Student: How does the starting nanobody sit on its target, staphostatin B from Staphylococcus?

Target: MDKININVKYLESLSKAEEELLNHFKGEWISQDDSLSVNIRILFAEPSDLEDIYDIKTISTTDNELTLSQTSTQDFVVCLKKKDLQHISYEVMDIEGIGSSKPYLLEKG

Starting nanobody: QVQLQESGGGLVQAGGSLRLSCAASGSTISSLSVGWYRQAPGKQREFVAISFDGIIQYAGSVKGRFTISRDNAKNTVYLQMNSLEPEDTAVYYCNVIDPYGAYWGQGTQVTVSA

Backbone model:
Amino acid sequence: MDKININVKYLESLSKAEEELLNHFKGEWISQDDSLSVNIRILFAEPSDLEDIYDIKTISTTDNELTLSQTSTQDFVVCLKKKDLQHISYEVMDIEGIGSSKPYLLEKG
Amino acid sequence: QVQLQESGGGLVQAGGSLRLSCAASGSTISSLSVGWYRQAPGKQREFVAISFDGIIQYAGSVKGRFTISRDNAKNTVYLQMNSLEPEDTAVYYCNVIDPYGAYWGQGTQVTVSA
């Protein structure tokens, strides 16, 4: 099982609806075949030693979508979409947004 | 974790052909999204071709002239470029996308003279 940790920097400027969407993504998410685990956390204070730190690039409550760019590198974007209360999709896209991995359907772990 | 090395670029006259290679190491790429992108001087990097899960797509400007392929036994991606035009002059980059991120090679220069 591949394990991915995503540490998202909190933004104080988010609306209530945007915070609810961000909070939906928190926690452990596991692919149907158990090959991938994605763990998403929100950081309210920055310890300088953490890896896998991401900035919110876009958040859309109308599209139920969150895009993240890694703070240490700008080579790709992570795209998260809420599908329902128990499912999200996880996709890695190039920085230009043209090519992408296949979307991974993840279930709340 | 994936390292990519492009080769096969060079100088070629219009109408000519080149085959680019991208050797991957550090991980097997057989099940991953692989692609080719290019960047001409003063322009943004643009999509050329992508291959994943039995699906192949090309940019409209290269469709019918370029062919992406892979050799999983050699862990290598290819771009066959035929009927080259001066407008194809660019640095060509190989790209691999996995659940951890996107990986890029250093690029190989292709120059097409009139």
């Amino acid at each position: 099982m591949d394990k991915i940790n995503i540490n998202v920097k909190y933004l104080e400027s988010l609306s209530k609806a945007e915070e609810e969407l961000l909070n939906h993504f928190k926690g452990e998410w596991i692919s149907q075949d158990d090959s991938l685990s994605v763990n998403i956390r929100i950081l309210f204070a920055e310890p300088s030693d953490l890896e896998d730190i991401y900035d919110i690039k876009t958040i859309s409550t109308t599209d139920n979508e969150l895009t993240l760019s890694q703070t240490s590198t700008q080579d790709f974007v992570v795209c998260l979409k809420k599908k329902d209360l128990q499912h999200i999709s996880y996709e890695v896209m190039d920085i230009e947004g043209i090519g992408s991995s296949k979307p991974y359907l993840l279930e709340k772990g | 974790q994936v390292q990519l090395q492009e080769s096969g670029g060079g100088l070629v006259q219009a109408g000519g052909s080149l085959r680019l290679s991208c050797a991957a190491s550090g991980s097997t790429i057989s099940s991953l999204s692989v692609g080719w992108y290019r960047q001409a001087p003063g322009k943004q990097r643009e999509f050329v071709a992508i291959s994943f899960d039995g699906i192949i797509q090309y940019a409209g400007s290269v469709k019918g002239r370029f062919t992406i392929s892979r050799d999983n036994a050699k862990n290598t991606v290819y771009l066959q470029m035929n009927s080259l035009e001066p407008e194809d002059t660019a640095v060509y980059y190989c790209n691999v996308i996995d659940p951890y991120g996107a990986y890029w090679g250093q690029g190989t220069q292709v120059t097409v003279s009139a």

Tutor: Numbering runs sequentially along each chain. In CDR3, Ile97 rests against target Val92 and Gly99 to Ser101. Binder Pro99 meets target Leu36 and Tyr104, its backbone hydrogen-bonding to Tyr90, while binder Tyr100 covers target Asp2 and Ile4 and hydrogen-bonds to Asp2 and the Lys3 backbone. Binder Ser33, Tyr37, Phe47, Ile50 and Phe52 line the target stretch from Asp94 to Lys102. Every structure here, and every gain, loss or tie, is computed rather than measured.

Student: What does Ala102Pro do in CDR3?

Tutor: It scores below the starting design, which remains the current lead. Alanine grazes target Asp75 and Phe76. The proline variant cannot be placed reliably, so no new contacts explain the result.

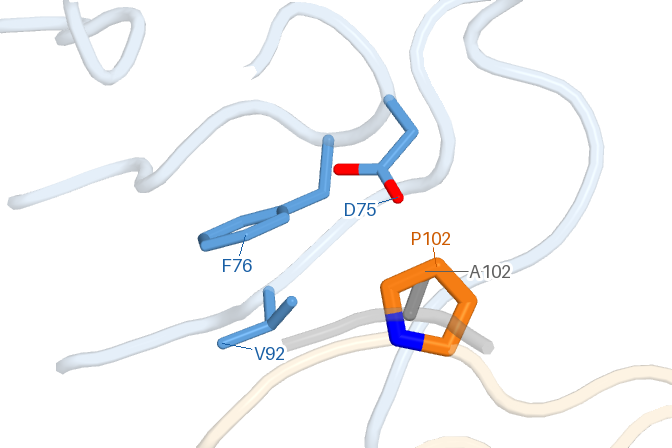
Ala102Pro beside target Asp75, Phe76 and Val92, with the old side chain gray, the new one orange and target residues blue. Each close-up shows one of several predicted models, with close polar atoms joined by dashes; some don't hold up in repeat predictions, and the text doesn't count them.

Student: And Asp53Trp/Asp98Trp?

Tutor: This is predicted to impair binding. Binder Asp53 has no lasting partner, and Asp98 only brushes target Val92. The variant's placement is uncertain; perhaps the bulky rings are hard to accommodate.

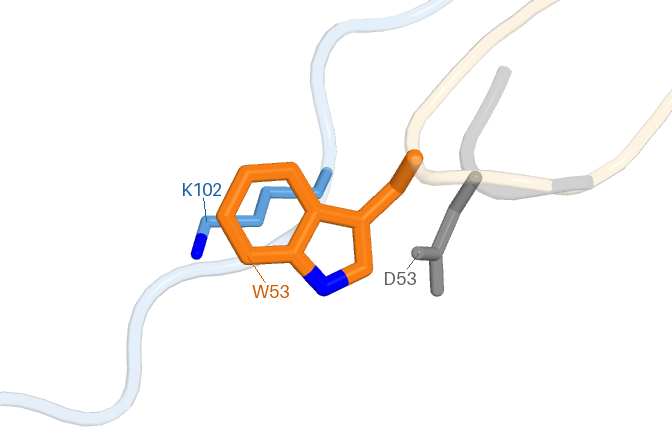
Asp53Trp near target Lys102.

Student: What about Ser31Gly/Phe52Lys/Ala102Pro?

Tutor: The modelled interface improves, making this the current lead. In CDR2, phenylalanine's contact with target Lys102 gives way to a hydrogen bond from the new lysine to target Ser100. The glycine skims target Lys102, and the proline settles against target Phe76. Since that proline fares worse alone, its effect seems to depend on the accompanying mutations.

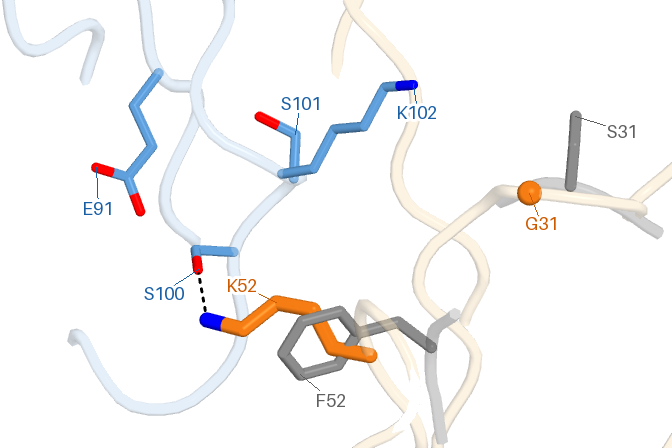
Phe52Lys and Ser31Gly with target Glu91, Ser100, Ser101 and Lys102.

Student: How does Tyr100Phe compare?

Tutor: It scores about level and is not kept. Removing the hydroxyl costs the hydrogen bond to the target's Lys3 backbone, but the ring still covers Asp2 and Ile4, suggesting that the ring matters more.

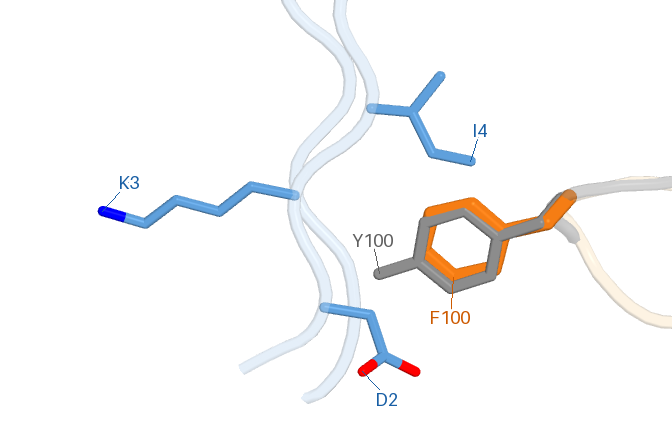
Tyr100Phe with target Asp2, Lys3 and Ile4.

Student: What happens with Asp98His/Pro99Tyr/Tyr100Asn?

Tutor: That is a predicted loss. Histidine stays peripheral, like the aspartate. Binder Tyr99 keeps proline's partners and adds target Asp2 and Ile4, and binder Lys52 gains a salt bridge to target Glu91. Asparagine, however, scarcely reaches target Ile4, so losing the ring at binder position 100 may outweigh those additions.

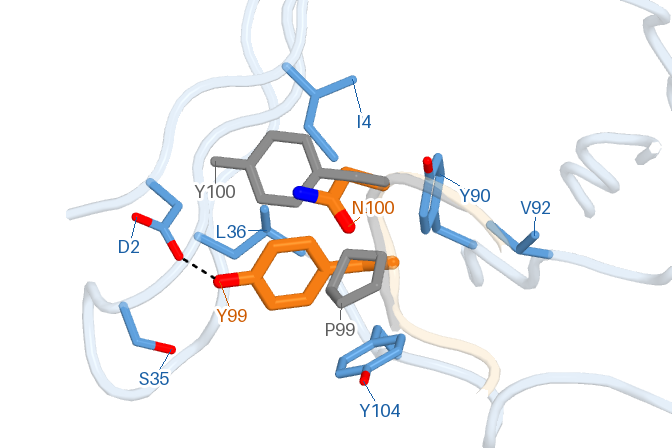
Pro99Tyr and Tyr100Asn amid target Asp2, Ile4, Leu36, Tyr90 and Tyr104.

Student: And Ile97Gln?

Tutor: By the model, this variant is far less likely to bind. Isoleucine nestles between target Val92 and the Gly99 to Ser101 loop, whereas glutamine yields no dependable complex. A polar amide probably cannot replace a branched hydrocarbon in this central spot.

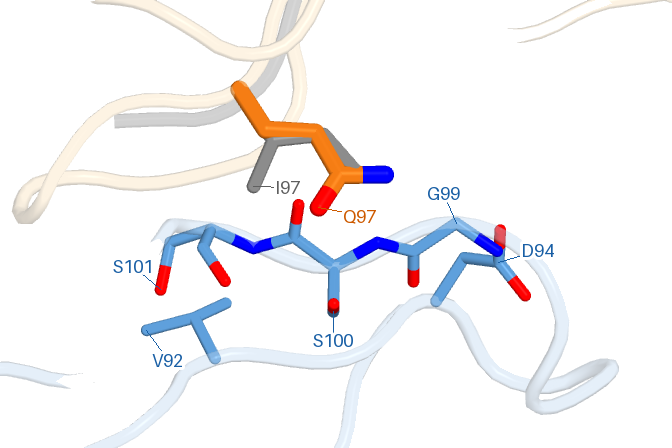
Ile97Gln, laid onto the earlier design's pose, with target Val92, Asp94 and Gly99 to Ser101.

Student: What about its neighbor, with Asp98Leu?

Tutor: The modelled interface deteriorates. Either side chain only skirts target Val92 and Ser101. Binder Ser33 and Ile50 gain contact with target Ser100 and Ile98, respectively, but binder Tyr100 loses its bond to the target's Lys3 backbone. Leucine may find little to bury itself against.

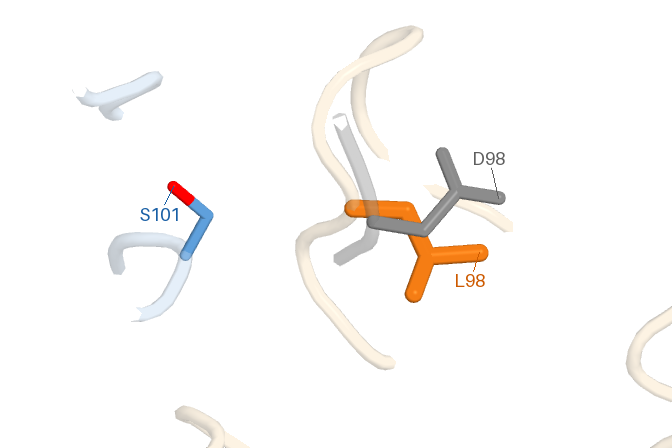
Asp98Leu near target Ser101.

Student: What does the reversion Gly31Ser show?

Tutor: Predicted binding is essentially unchanged, and glycine stays. Both residues lightly touch target Lys102, so this CDR1 position probably contributes little to the earlier gain.

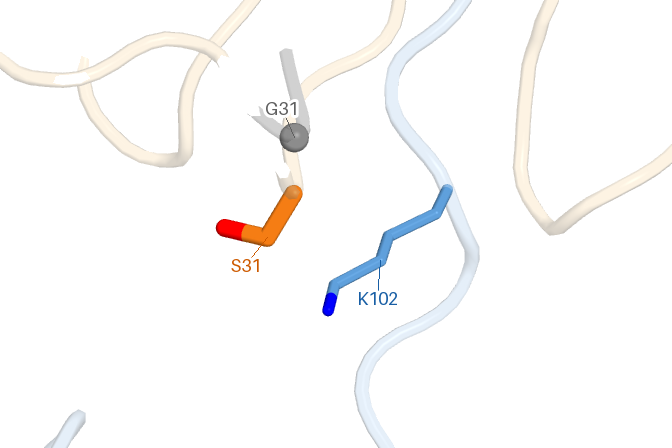
Gly31Ser beside target Lys102.

Student: How does Tyr100Asn/Gly101Ile/Pro102Ala fare?

Tutor: It scores far below the current lead. There, the tyrosine covers target Asp2 and Ile4, the glycine lies near Phe76 and Val92, and the proline leans on Phe76. The variant has no trustworthy placement. Lost ring contacts and crowding by isoleucine are both plausible causes.

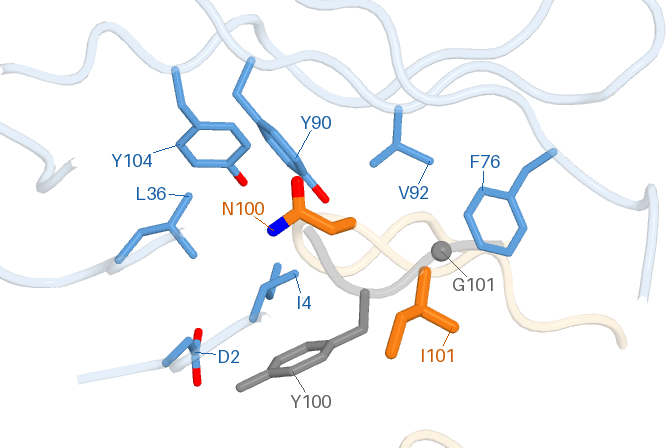
Tyr100Asn and Gly101Ile, laid onto the earlier design's pose, with target Asp2, Ile4, Phe76 and Val92.

Student: And Ser33Thr in CDR1?

Tutor: It is predicted to improve binding and joins the current lead. Threonine keeps serine's hydrogen bond to the target's Ser100 backbone, adds another to the Lys102 backbone, and presses against Ser100. Binder Lys52 also forms a salt bridge with target Glu91. The extra methyl group plausibly fills space while preserving the hydroxyl's role.

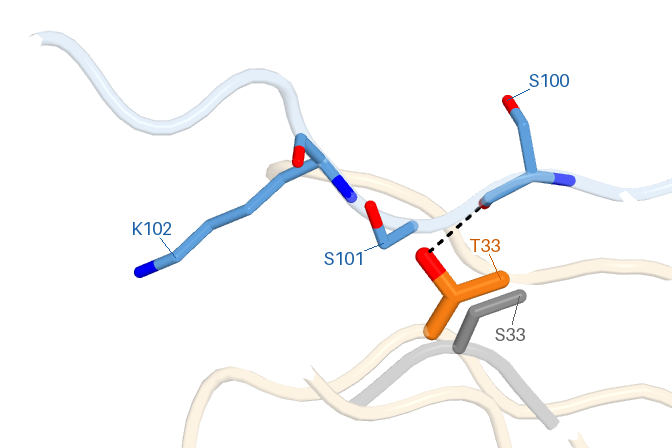
Ser33Thr against target Ser100, Ser101 and Lys102.

Student: What comes of Asp53Gly/Asp98Asn/Tyr100Phe?

Tutor: The result is a predicted loss. Glycine gives up binder Asp53's contact with target Lys102, asparagine remains marginal, and phenylalanine lies across target Asp2 to Ile4. With Tyr100Phe neutral by itself earlier, the missing side chain at 53 is a reasonable suspect, though it is not isolated.

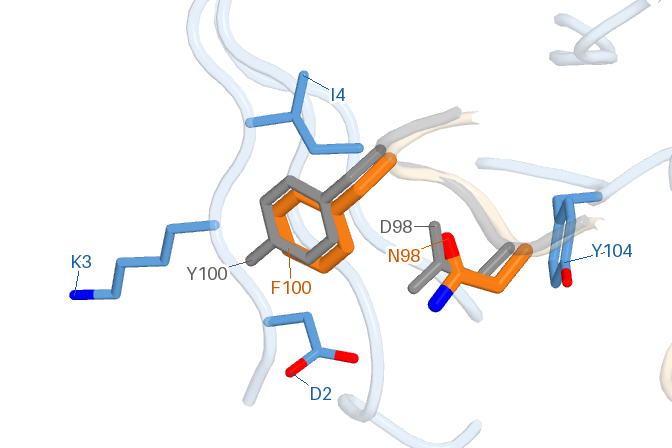
Tyr100Phe and Asp98Asn with target Asp2, Lys3, Ile4 and Tyr104.

Student: What about Asp98Gln/Pro99Leu/Pro102His?

Tutor: The model makes binding much less likely. Both binder prolines go, Pro99 from target Leu36 and Tyr104, and Pro102 from target Phe76, and no convincing arrangement emerges. Their rigid rings may help shape CDR3, but the mutations cannot be judged separately.

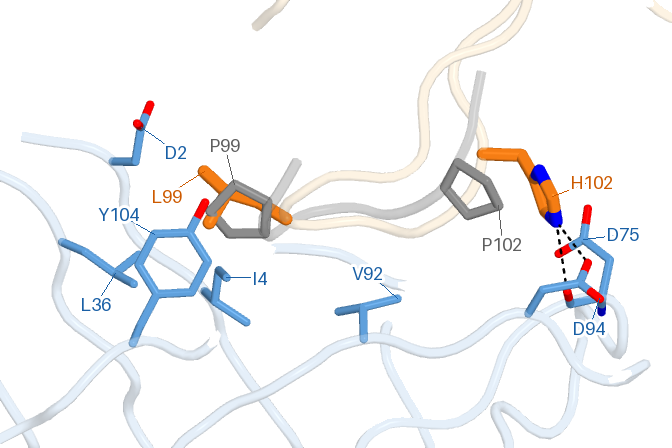
Pro99Leu and Pro102His among target Leu36, Asp75, Val92, Asp94 and Tyr104.

Student: And Asp53Glu/Asp98Asn?

Tutor: It roughly ties with the current lead, which stands. Glutamate takes over the contact with target Lys102, and asparagine stays at the fringe near target Val92 and Tyr104. Binder Thr33 loses its bond to the target's Lys102 backbone, without evident net cost.

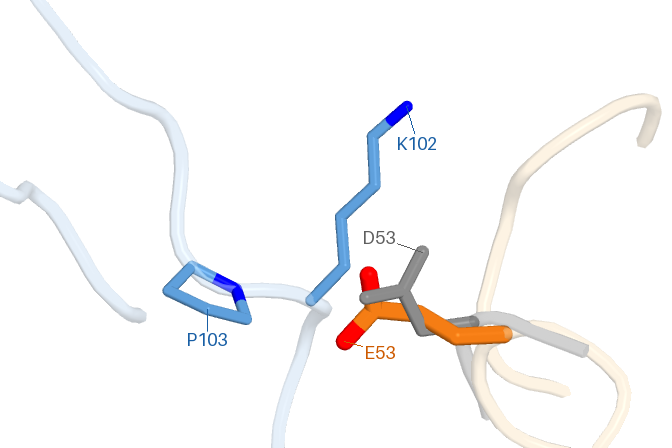
Asp53Glu near target Lys102 and Pro103.

Student: How about Asp53Glu alone?

Tutor: Again the prediction holds steady, and the mutation is not adopted. Both acids lie against target Lys102, so either length seems acceptable beside that positive side chain.

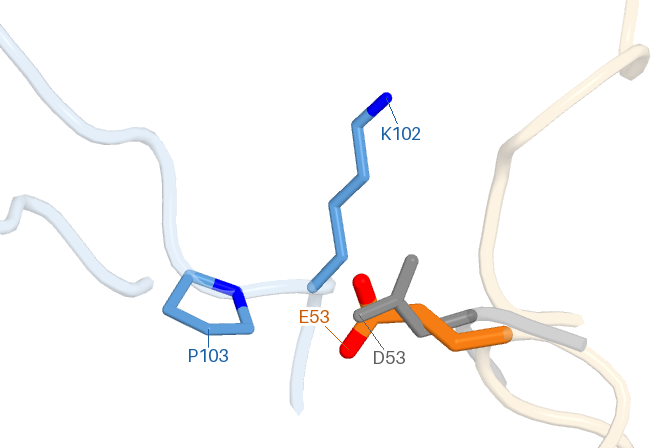
Asp53Glu alone, with target Lys102 and Pro103.

Student: What does Leu32Asp/Tyr58Thr/Tyr100Phe do?

Tutor: It scores above the current lead and replaces it. Binder position 32 still just grazes target Tyr104, and 58 has no stable contact before or after. Phenylalanine gives up the hydrogen bond to target Lys3 but covers Asp2 to Ile4. Elsewhere, binder Asn95 gains a hydrogen bond to target Asp94, and framework Trp104 meets target Glu96. The nanobody may be seated a little differently, though no single mutation can take the credit.

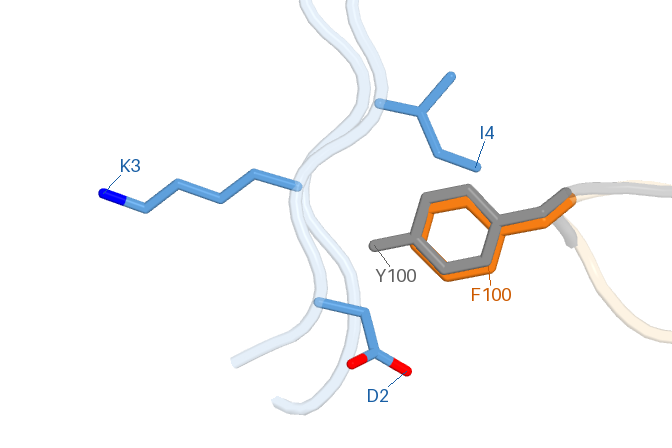
Tyr100Phe alongside target Asp2, Lys3 and Ile4.

Student: And Asp53Pro/Gly101Ser/Pro102Leu?

Tutor: The modelled interface deteriorates sharply. Binder position 53 lets go of target Lys102. Serine now contacts target Phe76, while leucine leaves that ring and retains only target Asp94. Binder Tyr37 loses its hold on target Gly97 and Ile98, and binder Lys52 loses its salt bridge. Altering backbone flexibility in both CDRs may unsettle the wider fit.

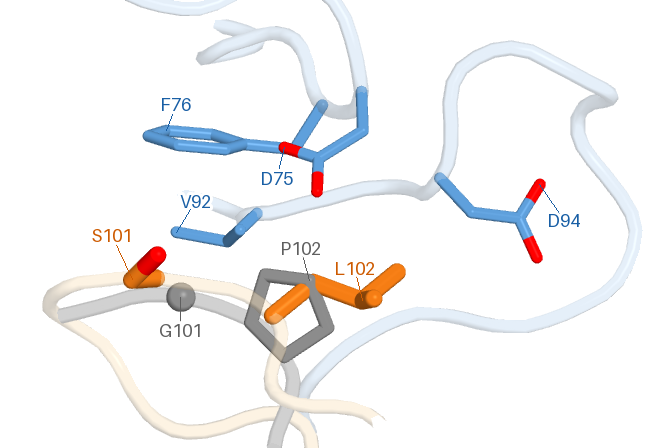
Pro102Leu and Gly101Ser with target Asp75, Phe76, Val92 and Asp94.

Student: How does Lys52Gln/Pro99Val/Phe100Tyr compare?

Tutor: It is predicted to impair binding. Neutral glutamine forfeits lysine's salt bridge to target Glu91 and hydrogen bond to Ser100, and binder Thr33 and Asp53 lose close contacts too. Valine keeps proline's partners and adds target Asp2 and Ile4, while tyrosine hydrogen-bonds to target Asp2 and Lys3. That pattern suggests the lysine is the costly loss, without proving it.

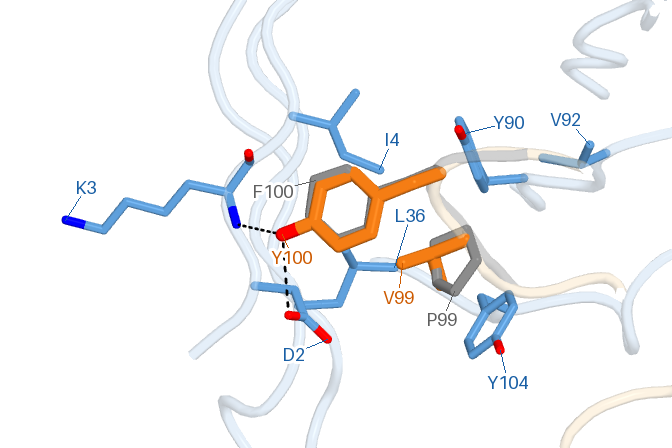
Pro99Val and Phe100Tyr with target Asp2, Lys3, Ile4, Leu36 and Tyr104.

Student: What about Asp53Glu/Asp98Asn on this background?

Tutor: Here it brings a predicted gain and is carried forward. Glutamate still rests against target Lys102, and asparagine brushes target Val92 and Ser101 while dropping a faint contact with Tyr104. These contacts do not explain the improvement. The same pair is neutral earlier, so context apparently matters.

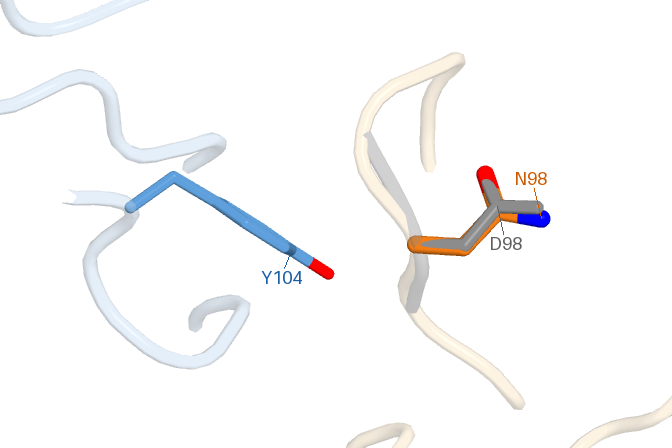
Asp98Asn near target Tyr104.

Student: Which design comes out best overall?

Tutor: That last variant, which scores far above the start and has a confidently predicted interface. It carries Ser31Gly/Leu32Asp/Ser33Thr/Phe52Lys/Asp53Glu/Tyr58Thr/Asp98Asn/Tyr100Phe/Ala102Pro.

Final nanobody: QVQLQESGGGLVQAGGSLRLSCAASGSTISGDTVGWYRQAPGKQREFVAISKEGIIQTAGSVKGRFTISRDNAKNTVYLQMNSLEPEDTAVYYCNVINPFGPYWGQGTQVTVSA

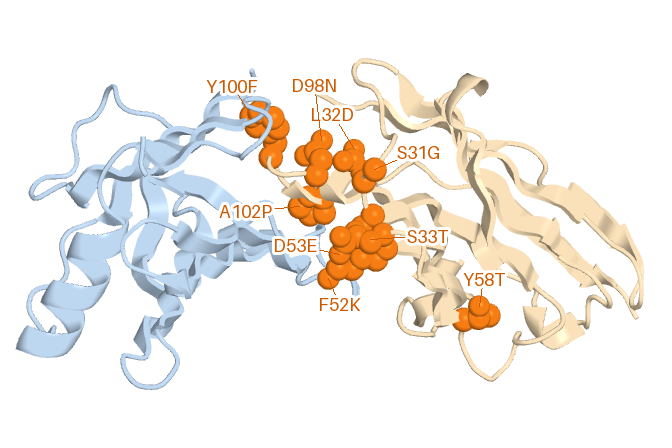
The whole final complex, with the target pale blue, the binder pale orange and side chains that differ from the start as orange spheres.

Student: So what does this target want from a binder?

Tutor: The predictions favor a largely nonpolar CDR3 surface: isoleucine at 97 against target Val92 and the adjoining loop, proline at 99 against target Leu36 and Tyr104, and an aromatic ring at 100 over target Asp2 and Ile4, with the hydroxyl optional. Proline at 102 suits target Phe76, though only in a compatible background.

Around that, they favor polar partners: threonine at 33 for the target's Ser100 backbone, lysine at 52 for target Glu91, an acid at 53 beside target Lys102, and asparagine at 95 for target Asp94. The framework completes the interface, with Tyr37 and Phe47 at target Gly97 and Ile98, and binder Arg45 and Trp104 at target Glu96, the arginine forming a salt bridge.

They argue most directly against glutamine at binder position 97 and leucine at 98. More tentatively, because those mutations come in groups, they disfavor removing the charge at 52 or 53, losing the ring at 100, or replacing binder Pro99 or Gly101.